# Fitting an antibody to a Fulvivirga acyl carrier protein

The surface covered here, on an acyl carrier protein from Fulvivirga, is mostly helical, with neighbouring loops. It mixes leucine, isoleucine, proline and aromatic side chains with several polar ones. The binder is an antibody Fv. All structures and outcomes come from computing and evaluating models, and none is measured.

Target sequence: MANNVDKDKIQNFIINELSALLKIDSDKIDPSIEFLNLGIDSLTGLNLMTKLENLLKMELDPIMFWNYPTIEKLSEHLSTKTSAL

Starting binder: VH: EVQLQESGPSLVKPSQTLSLTCSVTGDPIEGESWSWIRKFPGNKLEYMGYILPEGGTVYHPSLKSRISITRDTSKNQYYLQLNSVTTEDTATYYCASMDGNVWGAGTTVTVSS VL: DIVLTQSPATLSVTPGDSVSLSCRASQSVSYLLHWYQQKSHESPRLLIKYASTLMSGIPSRFSGSGSGTDFTLSINSVETEDFGMYFCQQGFEPPFTFGGGTKLEIK

Predicted starting complex, target first:
Amino acid sequence: MANNVDKDKIQNFIINELSALLKIDSDKIDPSIEFLNLGIDSLTGLNLMTKLENLLKMELDPIMFWNYPTIEKLSEHLSTKTSAL
Amino acid sequence: EVQLQESGPSLVKPSQTLSLTCSVTGDPIEGESWSWIRKFPGNKLEYMGYILPEGGTVYHPSLKSRISITRDTSKNQYYLQLNSVTTEDTATYYCASMDGNVWGAGTTVTVSS
Amino acid sequence: DIVLTQSPATLSVTPGDSVSLSCRASQSVSYLLHWYQQKSHESPRLLIKYASTLMSGIPSRFSGSGSGTDFTLSINSVETEDFGMYFCQQGFEPPFTFGGGTKLEIK
């Protein structure tokens, strides 16, 4: 079976990871705000992409953090990659 | 096998718009990210920007006010437009896949009166 | 912008010599450092991605090492086809940047 993970599951995973990293409540994390404006730097972005590789069981190009720079955009893009399998 | 080829003018006058085409064969362009990179006299390379599979663009901040990267999926081409050129835009221009695996041969553009 | 400083600017060697080319970043780029070769009248060719991953079709005499700010491209037993320019490029954060290059030339 391919790893079909929908956008909402991916988005919630990212929110939970960022909640832990930023030490703020998950309901305070706006998925439409750019990662940099949430205070998430390049090293944190790289770490997040590694965790997403483990969740989705696929290799991900770390540049996606910059190409899809909000939780919403990244989740949408990644959901399309899992659907292609 | 994916191949890229740049085309466009070799001479552009200052203040005009530089327009280049990258023709891609061997793969549809809409599934990939595609870049424009230029090499100045003196061997300095600059990553100008790229276009994403969904059509969004990312530009070098110093070029953002005058650069446009677009595509035509029906022709399997993507384009560079650089407005208001000066002699400092004289360079060899390359199209390339964003992952760096495939490059065009490059086209030299001189900006001169 | 992240500045990549390559040294030496020119490296003159005899075929069969082993060489190392340096790339230093102005801040950490983790492992997201790539190496390109550009021979005269050719387009750049990707040799090494992610500091140490040798690309398909690249001879095993090429290798890369390093992380953070200091990176090395090594060529074991240089061949005549290896002469040309070598550039490093960081893919860690935009704007992505290139080093100034090292020219590898025949002594």

Numbering runs sequentially along each chain rather than following an antibody scheme. Each variant is compared with the template, the best design so far.

## 1. What does heavy Met98Phe do?

The modelled interaction gets weaker. In the template, this CDR-H3 methionine packs against target Ile63. The variant has no reliable pose, so its contacts are unknown, but a rigid ring may fit less easily than a flexible chain. Met98 stays.

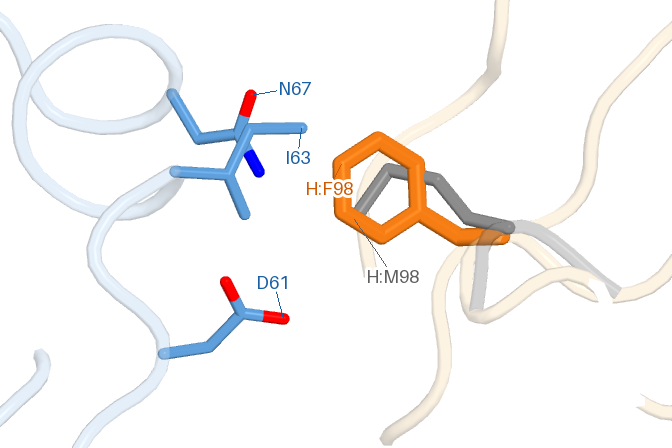
Heavy Met98Phe is laid onto the earlier pose near target Asp61, Ile63 and Asn67, with the old side chain gray, the new one orange and target residues blue. The close-ups each come from a single predicted structure, whose polar contacts are dashed; some don't hold up in repeat predictions, and the text doesn't count them.

## 2. How does light Glu93Ile fare?

It weakens the modelled interaction. The CDR-L3 glutamate hydrogen-bonds to target Ser42 and rests against target Trp66. Isoleucine's side chain cannot make that bond, a plausible cost, although the variant's placement is uncertain. Glu93 is kept.

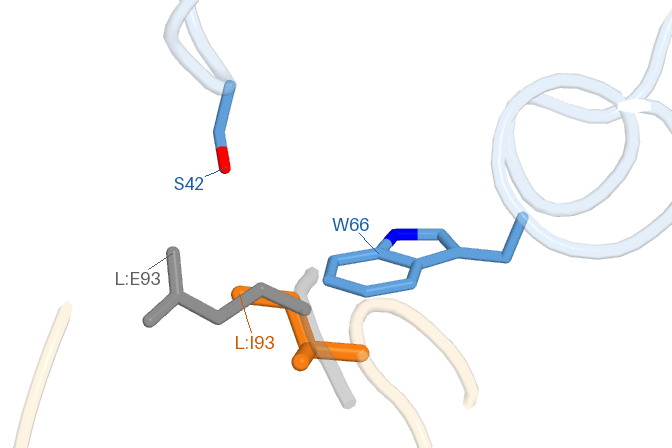
Light Glu93Ile is shown with target Ser42 and Trp66.

## 3. What follows from heavy Pro53Arg?

The modelled interaction becomes much weaker, and the mutation is dropped. This CDR-H2 proline only grazes target Tyr68, and the variant has no trustworthy pose, so contacts explain little. Proline restricts the backbone and may be holding the loop in shape.

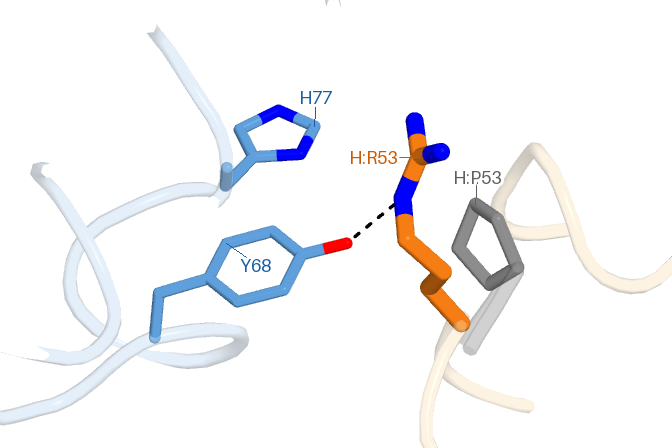
Heavy Pro53Arg is shown with target Tyr68 and His77.

## 4. What about heavy Leu52Thr + heavy Pro53Phe + light Phe92Tyr?

Together they make the modelled interaction far weaker, and none is kept. In the template, heavy Leu52 packs on target Asn67, next to heavy Pro53. Light Phe92, in CDR-L3, covers target Ser42 and Leu43, while its backbone hydrogen-bonds to target Trp66. The variant shortens the first side chain, removes the proline and adds a hydroxyl to the ring. Its pose is unresolved, and the blame cannot be divided.

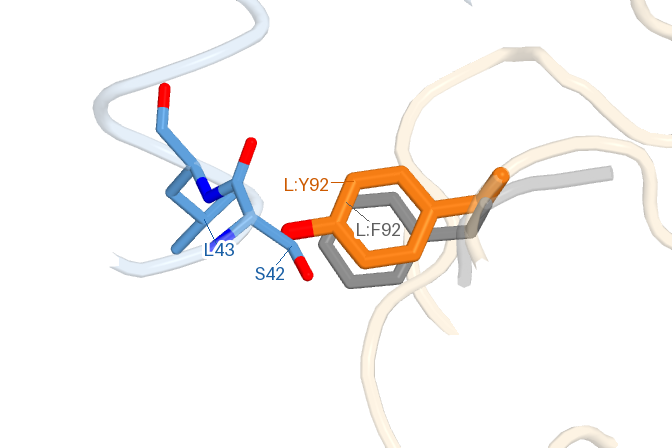
Light Phe92Tyr is laid onto the earlier pose beside target Ser42 and Leu43.

## 5. How does heavy Pro53Gly compare?

A much weaker modelled interaction results, with no dependable pose. Glycine adds no bulk, so crowding alone cannot explain the losses at this position. What glycine and arginine share is the absence of proline's ring, which suggests that loop shape matters more than the faint touch on target Tyr68. Pro53 remains.

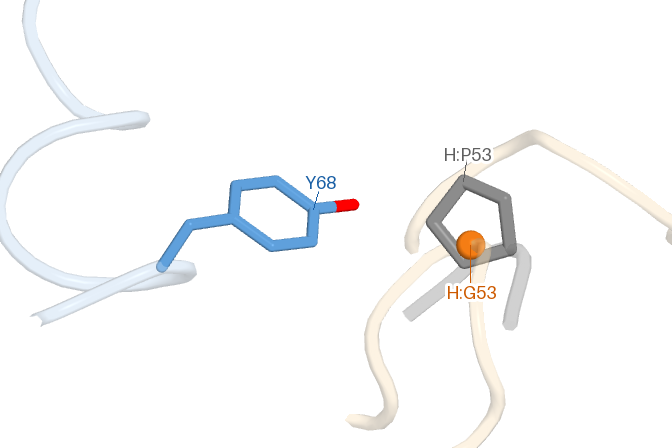
Heavy Pro53Gly is laid onto the earlier pose beside target Tyr68.

## 6. What is the effect of light Tyr31Phe?

The modelled interaction weakens, so the tyrosine stays. This CDR-L1 residue packs on target Leu46, which phenylalanine could in principle do too. The lost hydroxyl has no identified partner on the target and the new pose is uncertain, leaving the result unexplained.

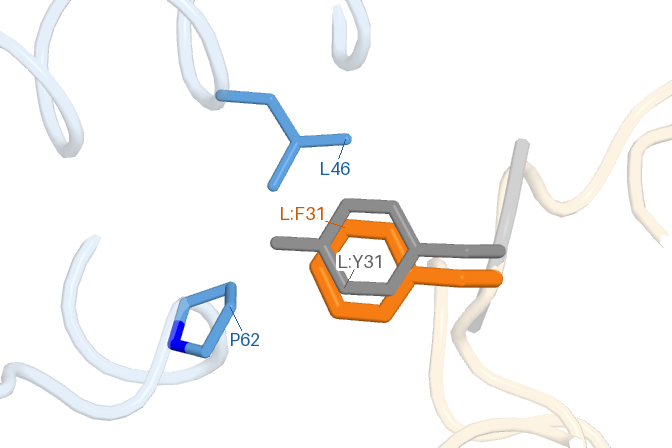
Light Tyr31Phe is shown with target Leu46 and Pro62.

## 7. What happens with light Ser30Val?

The modelled interaction gets much stronger. Serine at this CDR-L1 position merely brushes target Leu43 and Leu46, whereas valine packs against Leu46. A small nonpolar side chain probably suits the leucine better than a hydroxyl does. The gain comes even though light Leu32 loses its contact with target Pro62. This variant becomes the template.

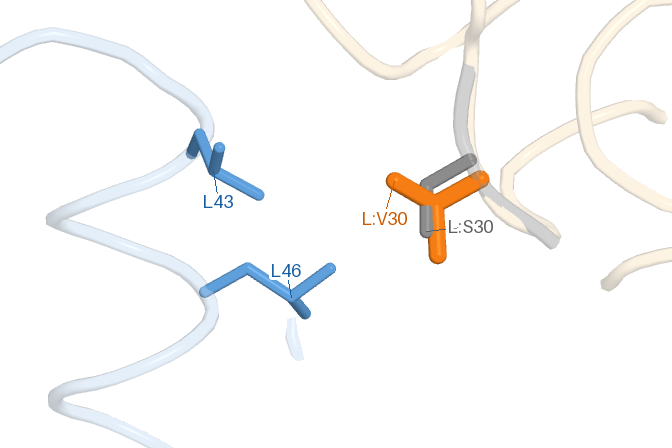
Light Ser30Val is shown with target Leu43 and Leu46.

## 8. Where does heavy Ser33Gly lead?

It leads to a far weaker modelled interaction. The CDR-H1 serine hydrogen-bonds to target Asn67, while glycine makes no lasting contact. The binder also shifts, taking heavy Glu54 off target Lys73 and light Tyr31 off target Pro62. The serine may help steady this particular template, and it is retained.

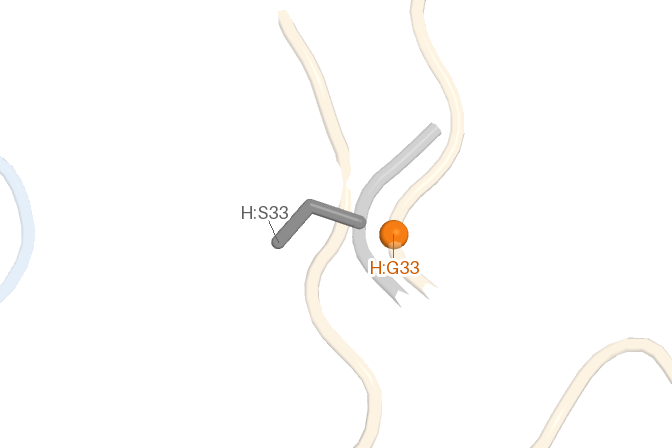
Heavy Ser33Gly is shown with the old binder laid onto the new pose and no target residue close enough to draw.

## 9. What does light Phe92Met change?

The modelled interaction gets weaker. Methionine preserves the template's packing and backbone hydrogen bond at target Ser42 but loses target Leu43. Light Leu32 regains target Pro62, apparently without making up the difference. The broad phenyl ring seems better at covering both Ser42 and Leu43, so Phe92 stays.

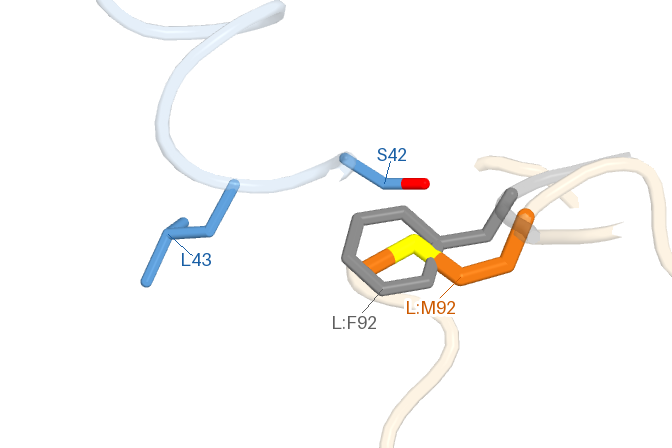
Light Phe92Met is shown with target Ser42 and Leu43.

## 10. How does light Tyr50Phe + light Gly91Ile + light Phe92Trp fare?

The modelled interaction is much weaker, and the set is discarded. In the template, light Tyr50 of CDR-L2 hydrogen-bonds to target Asp61 and packs on Asp61 and Pro62. Phenylalanine lacks the hydroxyl for that bond. The other mutations enlarge adjacent CDR-L3 residues: Gly91, which skims target Trp66, and Phe92, on target Ser42 and Leu43. A lost bond or crowding could be responsible, but no reliable pose emerges and no mutation is isolated.

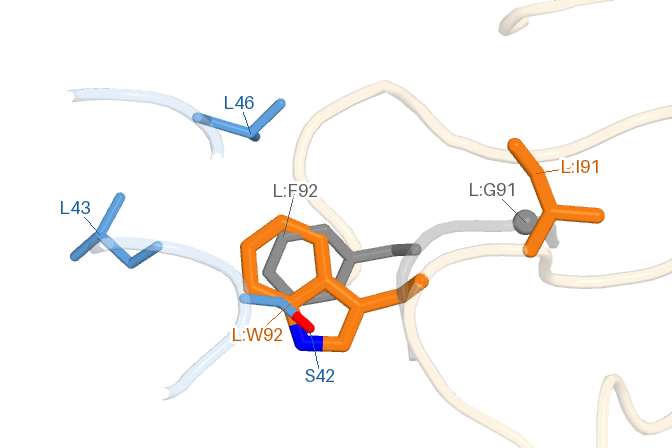
Light Phe92Trp + light Gly91Ile are shown with target Ser42, Leu43 and Leu46.

## 11. What comes of heavy Glu32Asp?

The modelled interaction is essentially unchanged. The CDR-H1 glutamate has no persistent target contact, and aspartate only grazes target Asn67. Keeping the charge while shortening a peripheral side chain seems to matter little. The template stands.

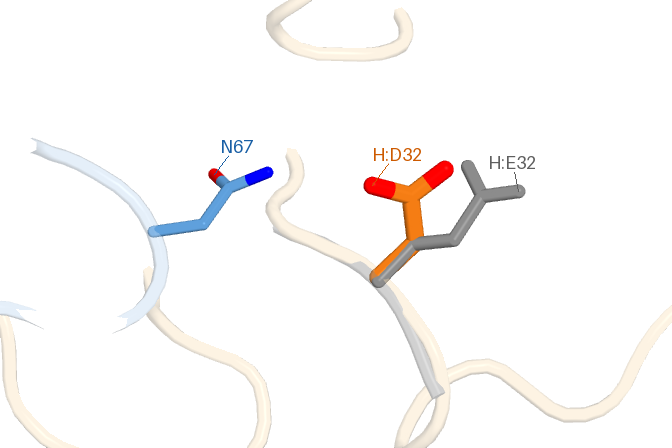
Heavy Glu32Asp is shown with target Asn67.

## 12. What does heavy Met98Ile do?

It makes the modelled interaction weaker. Isoleucine keeps target Ile63 and reaches target Trp66, which heavy Tyr50 now also touches. Heavy Ser33 trades its original hydrogen bond to target Asn67 for backbone-mediated bonds with Trp66 and Asn67. Meanwhile, heavy Leu52 leaves target Asn67 and heavy Pro53 leaves target Tyr68. The new contacts apparently do not repay those losses. Since phenylalanine also lost ground, methionine's slim, flexible shape may be what fits, and it stays.

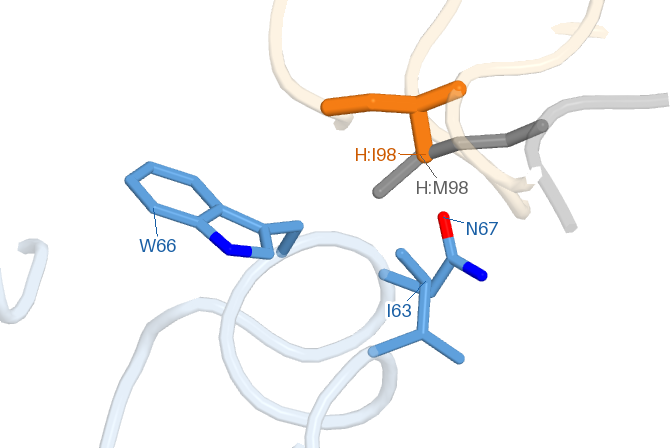
Heavy Met98Ile is shown with target Ile63, Trp66 and Asn67.

## 13. What about heavy Leu52Ile + heavy Glu54Asp + heavy Asp99Asn?

The modelled interaction gets stronger. In CDR-H2, Ile52 packs on target Asn67 and Pro69 as leucine did, while Asp54 keeps glutamate's contact with target Lys73 and adds a salt bridge to it. In CDR-H3, residue 99 loses its charge and still only skims target Ile63. Light Glu93 also recovers its hydrogen bond to target Ser42. The salt bridge is a plausible contributor, but no mutation can be credited alone. All three enter the template.

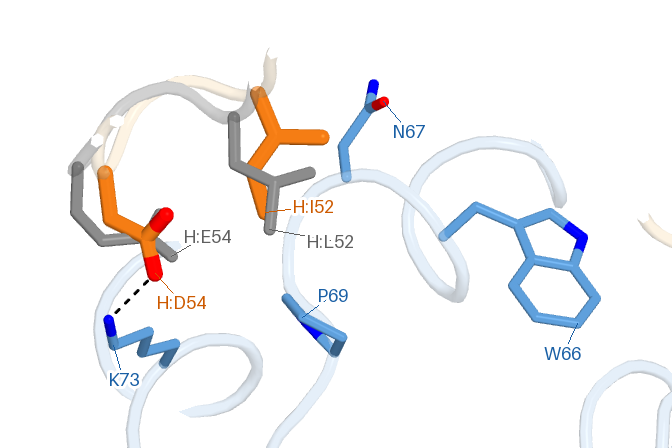
Heavy Leu52Ile + heavy Glu54Asp are shown with target Trp66, Asn67, Pro69 and Lys73.

## 14. What is the effect of heavy Asn101Tyr?

The modelled interaction stays about level. Neither side chain at this CDR-H3 position holds a contact with the target, so the added ring presumably has nothing there to pack against. Asn101 is kept.

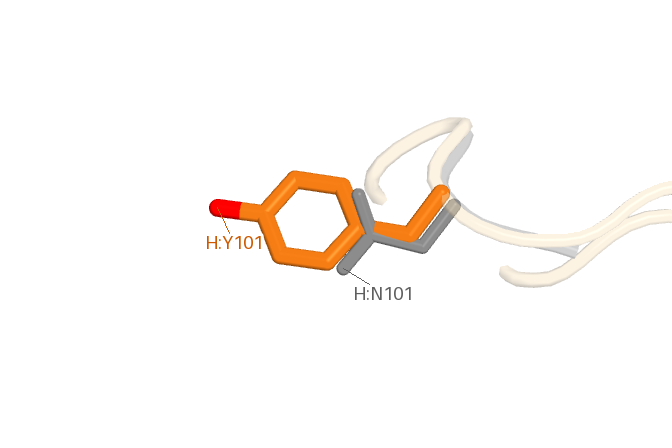
Heavy Asn101Tyr is shown with no target residue close enough to draw.

## 15. How does heavy Ser33Gly fare on the present template?

This time the modelled interaction hardly changes. The hydrogen bond to target Asn67 gives way to a faint touch, and light Tyr50 stops packing on target Asp61. The contrast with variant 8 suggests that the serine's value depends on its surroundings, and the mutations from variant 13 may now help hold the pose. With nothing gained, Ser33 remains.

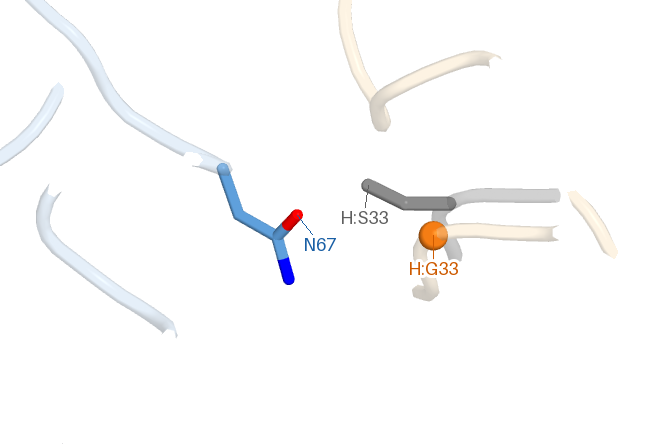
Heavy Ser33Gly is shown with target Asn67.

## 16. What happens with light Gly91Leu?

A stronger modelled interaction results, and this variant becomes the template. Glycine only brushes target Trp66, whereas leucine packs against target Ile63, probably filling spare room beside a nonpolar side chain. Its light-chain neighbours gain contacts too: Phe92 makes a backbone hydrogen bond to target Trp66, Glu93 packs on Trp66, and Phe96 meets target Ile63. Variant 10 therefore did not mean that position 91 must stay small, since it used a different side chain alongside other mutations.

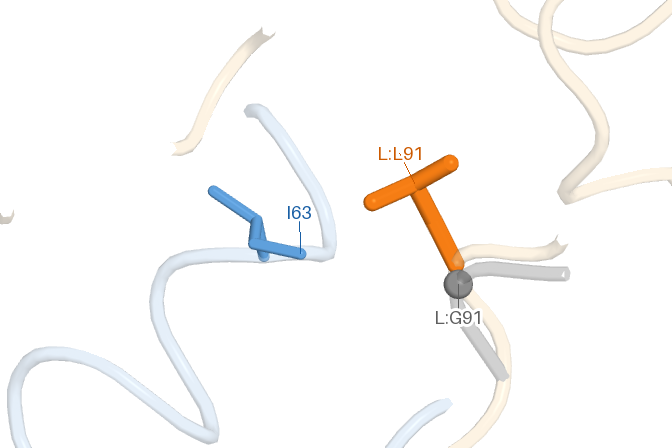
Light Gly91Leu is shown with target Ile63.

## The resulting design

The best design is variant 16, carrying heavy Leu52Ile + heavy Glu54Asp + heavy Asp99Asn + light Ser30Val + light Gly91Leu. Its modelled interaction is much stronger than that of the starting binder, and its interface is predicted with confidence.

Final binder: VH: EVQLQESGPSLVKPSQTLSLTCSVTGDPIEGESWSWIRKFPGNKLEYMGYIIPDGGTVYHPSLKSRISITRDTSKNQYYLQLNSVTTEDTATYYCASMNGNVWGAGTTVTVSS VL: DIVLTQSPATLSVTPGDSVSLSCRASQSVVYLLHWYQQKSHESPRLLIKYASTLMSGIPSRFSGSGSGTDFTLSINSVETEDFGMYFCQQLFEPPFTFGGGTKLEIK

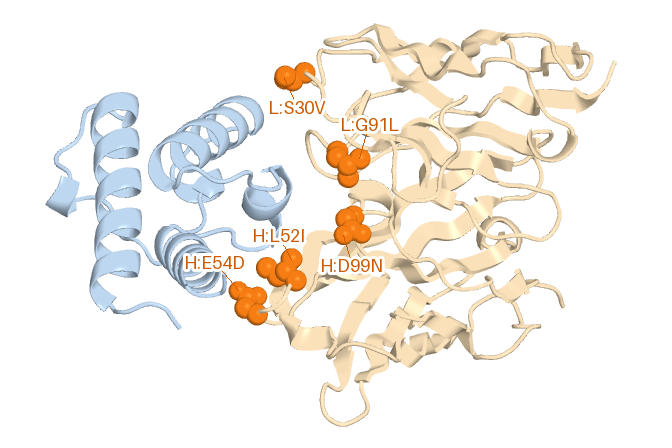
The whole final complex shows the target in pale blue, the binder in pale orange and the side chains that differ from the start as orange spheres.

## What this target wants

The predictions favor nonpolar side chains over the target's hydrophobic residues. Light Val30, Tyr31 and Leu32 cover target Leu46, and the ring of light Phe92 spans target Ser42 and Leu43. Target Ile63 takes flexible heavy Met98 together with light Leu91 and Phe96, while light residues 92 to 94 and 96 surround target Trp66.

Polar target residues are favorably matched by polar partners: light Glu93 for Ser42, light Tyr50 for Asp61, heavy Ser33 for Asn67 and heavy Asp54 for Lys73. The serine's importance varies with the template, and the Tyr50 and Asp54 pairings are never tested by a lone mutation. Heavy Ile52 and Pro53 complete the interface at target Asn67, Tyr68 and Pro69.

The predictions argue against replacing heavy Pro53, putting a ring or branched side chain at heavy 98, removing the hydroxyl of light Tyr31 or the ring of light Phe92, and making light 93 nonpolar. The mutations tried at heavy 32 and 101, which have little or no target contact, offer no predicted gain.